Q: A tyrosine on one of the target's helices meets both a leucine and an asparagine of the starting nanobody. The target is an HTH araC/xylS-type domain-containing protein from Paraglaciecola.

Target sequence: MAKPKRFTAKQFTQQLDQVIDSLIEGKHVRPALIQTDVQIRDIAQAFAVNSATLRRWCQEHTALSPRQYLAIYRMGQAKYLLRMGLKPSKVSQRLAFTEHKNFSSVFKRTTNNTPSQFIQNHNNQ

Starting nanobody: QVQLQESGGGLVQAGGSLRLSCAASGSSVSDYSVTWYRQAPGKQREWVATMLFNGFTAYASSVEGRFTLSRDNAKNTVYLQMNSLKPEDTAVYYCNLLDGGREYWGQGTQVTVSS

The two are predicted to dock like this:
Amino acid sequence: MAKPKRFTAKQFTQQLDQVIDSLIEGKHVRPALIQTDVQIRDIAQAFAVNSATLRRWCQEHTALSPRQYLAIYRMGQAKYLLRMGLKPSKVSQRLAFTEHKNFSSVFKRTTNNTPSQFIQNHNNQ
Amino acid sequence: QVQLQESGGGLVQAGGSLRLSCAASGSSVSDYSVTWYRQAPGKQREWVATMLFNGFTAYASSVEGRFTLSRDNAKNTVYLQMNSLKPEDTAVYYCNLLDGGREYWGQGTQVTVSS
């Protein structure tokens, strides 16, 4: 019986999310890795493919590059954690933002609100 | 066969708002990554925004903060709310569904923003 030749978008994104979560969690378990960002090659390795294949799959399933997907996923998780009451500094640490990727700046650029403004808007609701 | 129909385009003054709709038949929009593209005359088709299967959204920097995606599963429709419209937003807007390398496109809806 022939093996299926493609993921559904649901299957791909679920697996991609799990891989990203595992890589972020690995940085907390292994302190030497905390100083490095999540790398596209590490995601590709988790899928047992090269980076070009991962890029093609991301485009085919999501219309995004792996880098774009990673940024959006981490920011979606950031919003979730802020709504659950974590302080911005804890969210930055938990999602493994490096020092040259300032969490507050990235969050504001992406959402048009600082993390503090985002929290305030949700607390008023 | 999945079919898509865009609607909601029209003529609007700069600073105005429009809501585009992408209605699907033949499958549920919640099973796809849904993307809006736009194409102005003489230009290449430009990515505008994507709603991922997991509900997260991504926007091109040119529209971030002004455009918002949403989904109504009961109507099997994805919406693009466009606020603070500018003349450079003038284009034909296309809805696209992706599922494992299969693509479905609508015929497009014209948006014209006058100064």

Numbering runs sequentially along each chain, without an antibody scheme. How do the two fit together?

A: The structures and binding effects are all computed rather than measured, so they may be mistaken. That tyrosine, target Y69, lies against CDR2, while CDR1 and CDR3 meet the target around H61 and A63. Each new design is compared with the best so far, the working design.

Q: What does L52->I in CDR2 do?

A: It ranks about the same, so L52 stays. Leucine rests on target T62, L64 and Y69, and isoleucine trades L64 for I72. Binder S33 picks up target T62, while binder T50 takes over target L64 from binder A58. This largely nonpolar patch seems to accept either shape.

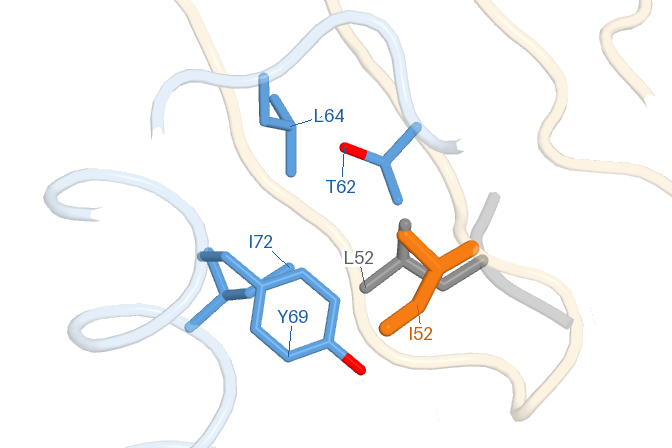
L52->I, with the old side chain gray, the new one orange, and target T62, L64, Y69 and I72 blue. Only one of the repeated predictions is pictured each time, with dashes for its possible hydrogen bonds; the text goes by what most predictions agree on, which may be fewer bonds.

Q: What about A58->L, G101->K and R102->Q together?

A: Predicted binding is far weaker, and none is kept. A58 in CDR2 sits against target L64 and I72, while G101 and R102 in CDR3 only graze target E60 and R6, respectively. The variant has no reliable placement. Leucine may crowd the space alanine occupies, but the substitutions cannot be separated.

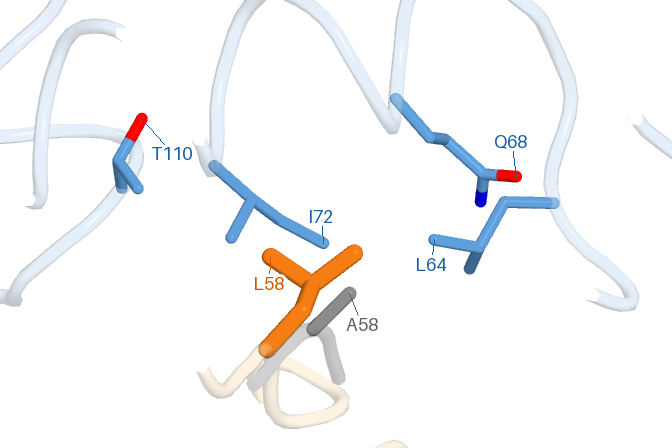
A58->L beside target L64, Q68, I72 and T110.

Q: And L52->F with L98->I and R102->Y?

A: This design ranks far worse and is dropped. Beforehand, binder L52 lies on the patch around target Y69, L98 in CDR3 covers target H61, T62 and A63, and binder R102 brushes target R6. Afterward, the model cannot settle on a bound arrangement. Added rings or altered branching could disturb the fit.

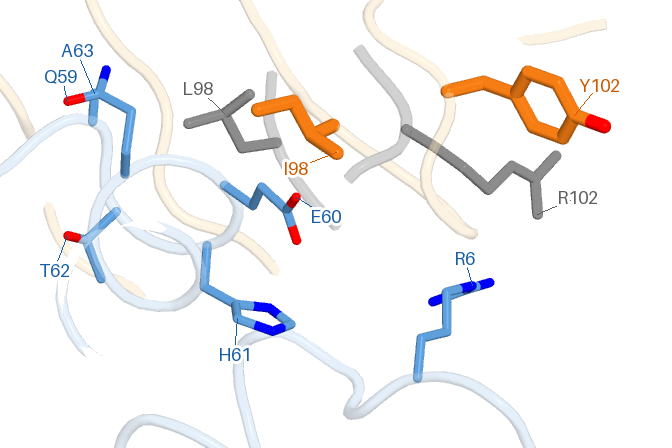
L98->I and R102->Y laid onto the earlier pose, near target R6 and Q59 through A63.

Q: How does D99->E in CDR3 fare?

A: It is computed to be highly unfavorable, so D99 remains. Aspartate hydrogen-bonds to the backbone of target A9, whereas glutamate leaves the complex uncertain. The charge is unchanged, which suggests that the extra methylene puts the carboxylate out of position.

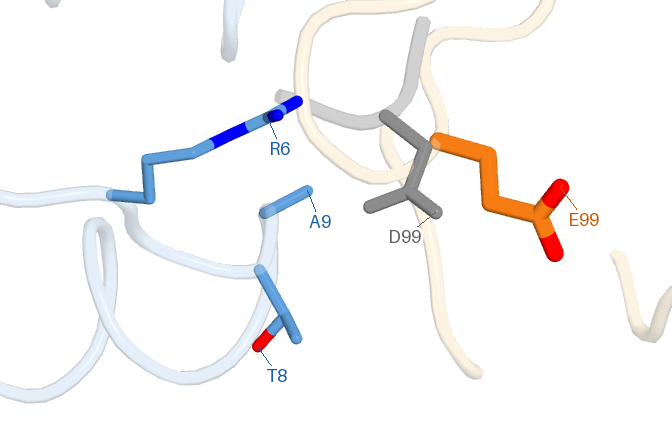
D99->E near target R6, T8 and A9.

Q: What happens with L98->K?

A: Predicted binding is essentially unchanged, and the starting nanobody is still the working design. Leucine touches target H61, T62 and A63, while lysine keeps only A63. Apparently that broader leucine packing is dispensable.

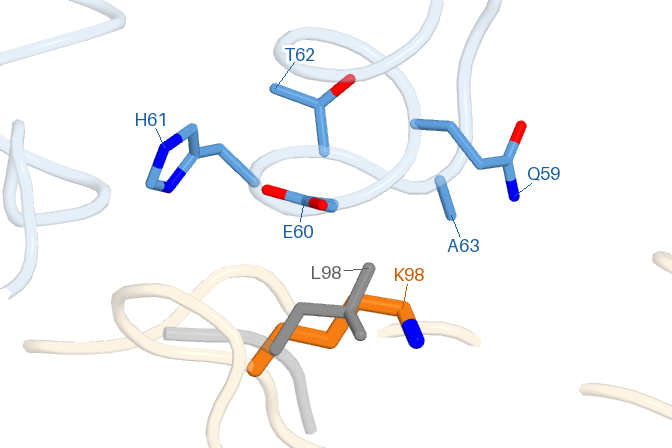
L98->K alongside target Q59 through A63.

Q: What comes of T35->D in CDR1 with F56->Q in CDR2?

A: By the model, this design is far less likely to bind, and it is set aside. Binder T35 rests on target A63, and the F56 ring lies across a target helix at I72, Y73 and G76. With both replaced, no dependable complex emerges. A charge beside alanine and an amide in place of the ring could each suit these nonpolar surfaces poorly.

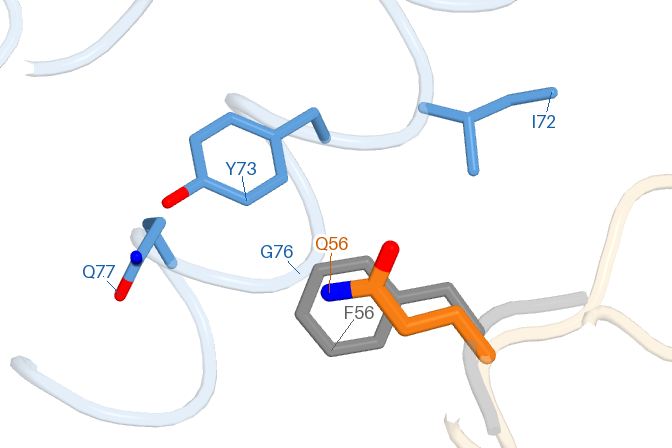
F56->Q laid onto the earlier pose, with target I72, Y73, G76 and Q77.

Q: Suppose L98->K comes with F53->M in CDR2?

A: The pair ranks better, and both enter the working design. F53 touches target K10, and the flexible methionine extends that to T13 and Q14 along the same helix. Binder K98 lies against target E60 and A63, where a positive charge may suit the glutamate.

Elsewhere, binder D31 gains a salt bridge to target K10, and binder L52 shifts from target T62 to I72. Binder S33 exchanges its hydrogen bond to the target H61 backbone for contact with T62, and framework W47 leaves target L64. Since K98 alone is neutral, the gain plausibly comes from methionine or from the combination.

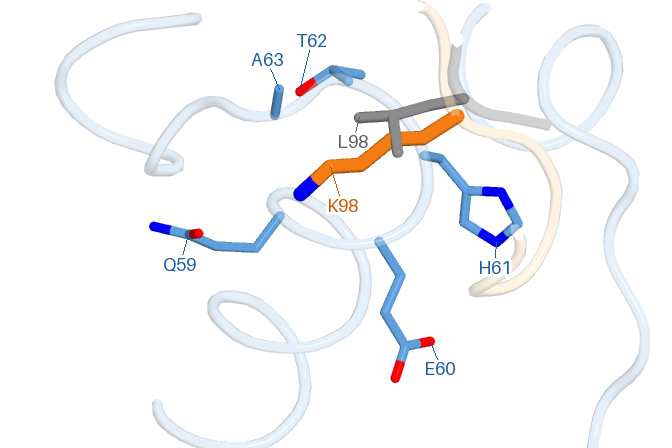
L98->K with target Q59, E60, H61, T62 and A63.

Q: How about Y32->D in CDR1 and N54->R in CDR2?

A: Together they are predicted to impair binding severely, so neither stays. Binder Y32 leans on target A9, while binder N54 now only skims target D17 and Y73. Arginine might seem a natural partner for D17, yet the variant cannot be placed with confidence. Losing the ring, adding a long charged side chain, or both may be responsible.

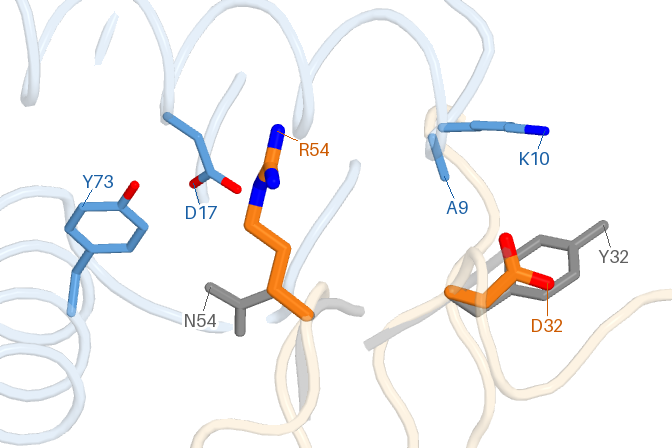
N54->R and Y32->D laid onto the earlier pose, near target A9, K10, D17 and Y73.

Q: What does T50->S in CDR2 do?

A: It ranks far worse, and threonine is retained. T50 makes only glancing contact with target L64, but with serine the bound arrangement becomes uncertain. The contacts do not explain so large an effect from one methyl group.

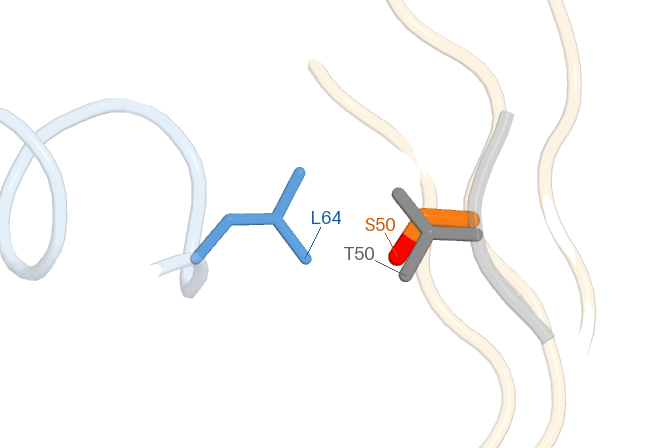
T50->S next to target L64.

Q: And K98->R with G101->D in CDR3?

A: Predicted binding is much weaker, and the working design stands. Lysine touches target E60 and A63; arginine keeps A63 and hydrogen-bonds to the E60 backbone. Binder position 101 has no stable contact before or after.

The salt bridge from binder D31 to target K10 disappears, and binder S33, W47 and L52 revert to their starting contacts. That rearrangement may outweigh the new bond, or the added aspartate may be unwelcome near target E60.

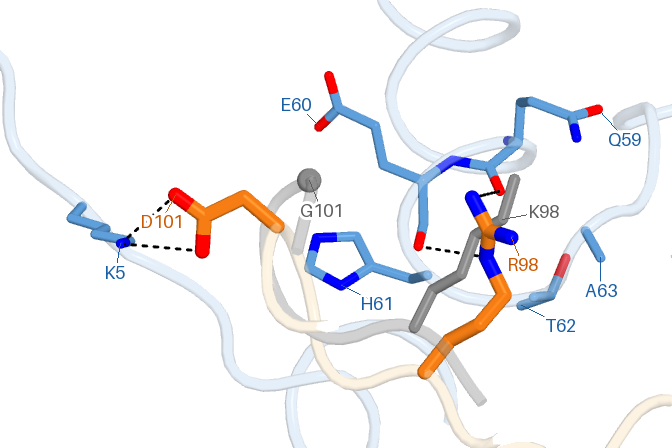
K98->R and G101->D near target K5 and Q59 through A63.

Q: What about S33->T, L52->I and A58->G together?

A: They are predicted to improve binding, and all are carried forward. T33 in CDR1 keeps serine's contact with target T62, and binder I52 keeps leucine's with target Y69 and I72. Binder G58 only brushes target I72, where alanine sits against it. Binder T50 settles onto target L64, while binder M53 gains target A9 but loses T13 and Q14, and the D31 salt bridge is lost.

Branching near the backbone at 33 and 52, with less bulk at 58, may let the surfaces seat better. I52 alone is neutral in the starting design, and no single substitution can take the credit.

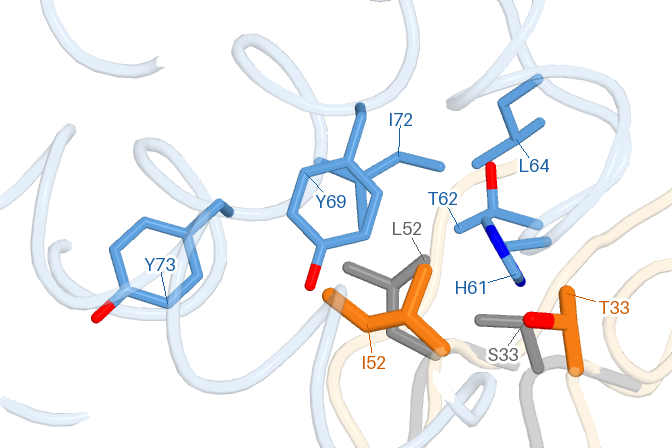
L52->I and S33->T with target H61, T62, L64, Y69, I72 and Y73.

Q: How do I52->E and G101->S fare?

A: The pair is computed to be very unfavorable and is discarded. Binder I52 lies against target Y69 and I72, and binder G101 now forms a backbone-to-backbone hydrogen bond with target E60. The variant yields no trustworthy pose. Burying a carboxylate on a nonpolar patch is probably costly, and serine may also restrict a loop shape that glycine allows.

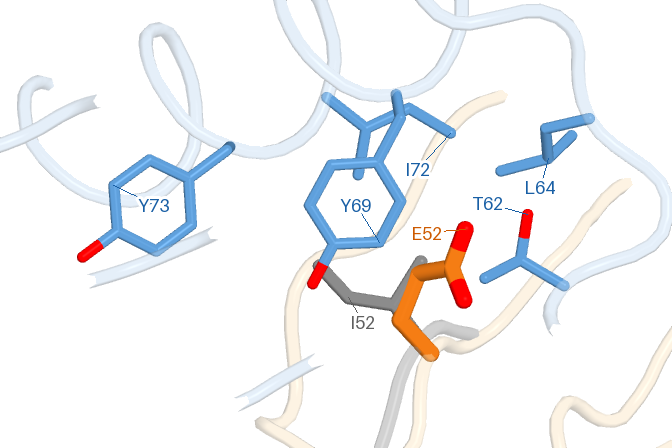
I52->E laid onto the earlier pose, among target T62, L64, Y69, I72 and Y73.

Q: What happens with E103->D in CDR3?

A: The design is more likely to bind, by the model, so D103 joins the working design. Neither side chain touches the target consistently. Elsewhere, binder D31 regains its salt bridge with target K10, binder I52 adds target Y73, and binder M53 trades target A9 for Q14. The effect appears indirect, perhaps through the way CDR3 sits.

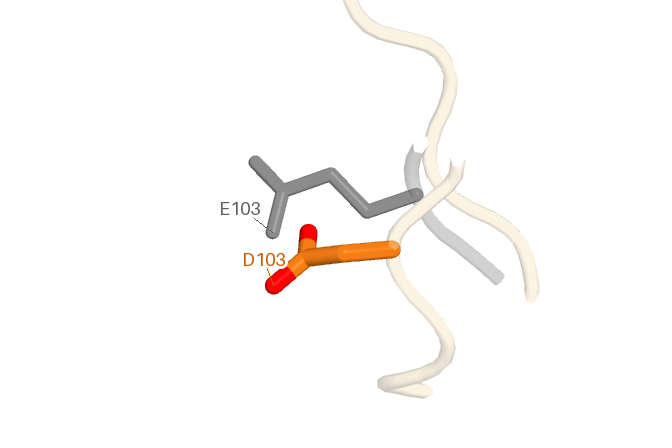
E103->D, with no target residue close enough to be drawn.

Q: And D31->S with Y32->W in CDR1?

A: This ranks worse, and both are left behind. Serine only grazes target K10, giving up aspartate's packing and salt bridge, while tryptophan touches target A9 just as tyrosine does. Framework E64 also loses contact with target N112. The missing charge pair is a plausible cause, though the larger ring may contribute.

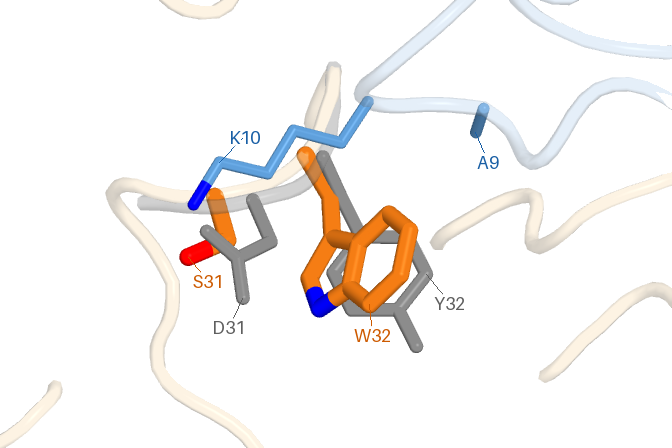
D31->S and Y32->W beside target A9 and K10.

Q: What does T50->S do in the current working design?

A: Predicted binding stays about level, and T50 is kept. Threonine now touches target L64 and I72, while serine holds only L64. The same substitution ranks far worse in the earlier setting, so its cost seems to depend on the surrounding residues.

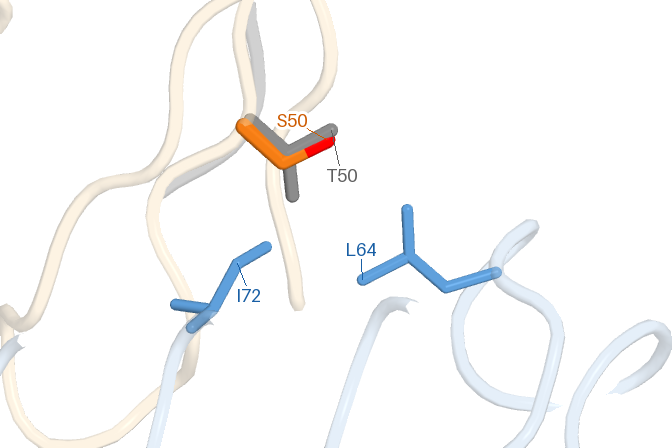
T50->S with target L64 and I72.

Q: Suppose D31->N, F56->M and G101->Y are combined?

A: They are predicted to impair binding greatly, and none is adopted. Asparagine loses the packing and salt bridge with target K10. Methionine meets target Y73, G76 and Q77 as phenylalanine does, but without a flat ring. Tyrosine replaces glycine's backbone bond to target E60 with a hydrogen bond to the backbone of target F7.

Binder T33 and N54 gain hydrogen bonds to the target H61 backbone and D17, respectively, and binder M53 moves from target Q14 to A9. Binder I52 leaves target Y73, and framework E64 leaves target N112. The new bonds apparently fail to offset the losses, though no single substitution can be blamed.

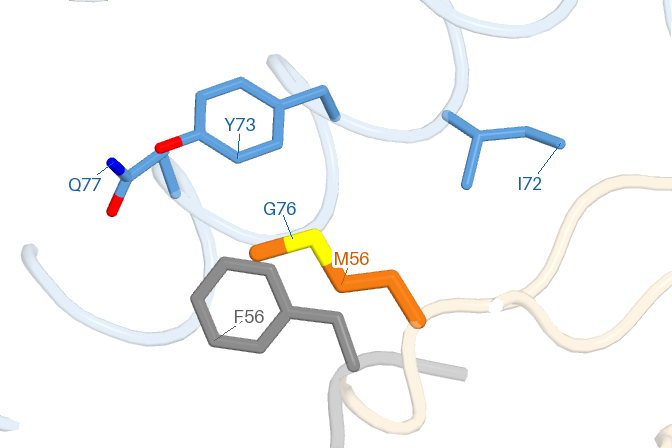
F56->M against target I72, Y73, G76 and Q77.

Q: What about K98->S?

A: Predicted binding is weaker, so lysine stays. K98 spans target E60, H61 and A63, whereas serine scarcely reaches E60. Binder I52 also loses target Y73, and binder M53 swaps target Q14 for A9. Since leucine and lysine rank alike in the starting design, lost reach may matter more than lost charge.

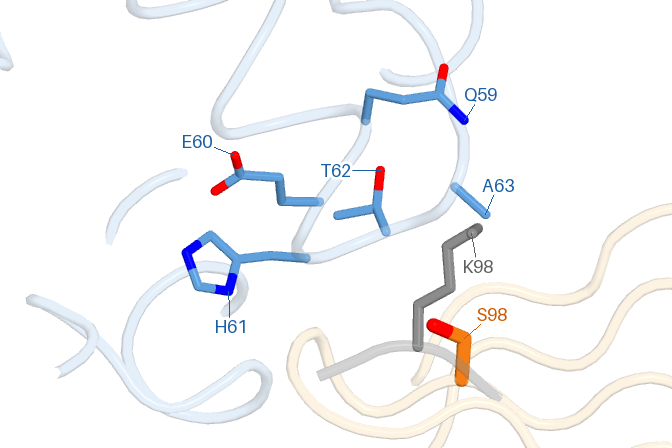
K98->S near target Q59 through A63.

Q: Which design is best overall?

A: The one carrying S33->T, L52->I, F53->M, A58->G, L98->K and E103->D. It ranks far better than the start, and its interface is predicted with confidence.

Final nanobody: QVQLQESGGGLVQAGGSLRLSCAASGSSVSDYTVTWYRQAPGKQREWVATMIMNGFTGYASSVEGRFTLSRDNAKNTVYLQMNSLKPEDTAVYYCNLKDGGRDYWGQGTQVTVSS

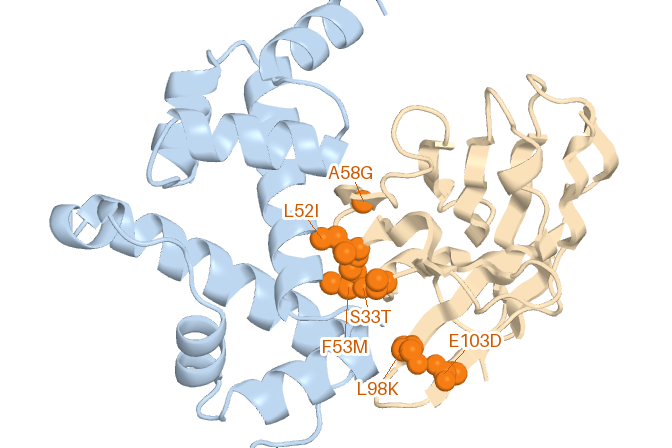
The whole final complex, with the target pale blue, the binder pale orange, and side chains that differ from the start as orange spheres.

Q: What does this target want from a binder?

A: The predictions favor a largely nonpolar CDR2 face, with binder T50, I52 and F56 covering target L64 and the helix from Y69 to Q77. Around target A9 to Q14, they favor a flexible methionine at binder position 53, with Y32 on target A9 and an acidic D31 paired with target K10.

In CDR3, they favor a long K98 across target E60, H61 and A63, a short D99 bonded to the target A9 backbone, and glycines at 100 and 101 whose backbones meet target E60. Binder T33 on target T62 and framework E64 on target T111 and N112 complete the interface, with a small residue at binder 58 and aspartate at 103 in support.

They argue against lengthening binder D99 or cutting K98 down to serine, and trimming T50 is risky in some settings. Less certainly, because these substitutions come in groups, they disfavor charge or a ring at 52, bulk at 58, arginine at 54 or 98, aspartate at 32 or 35, and replacing D31, F56 or G101.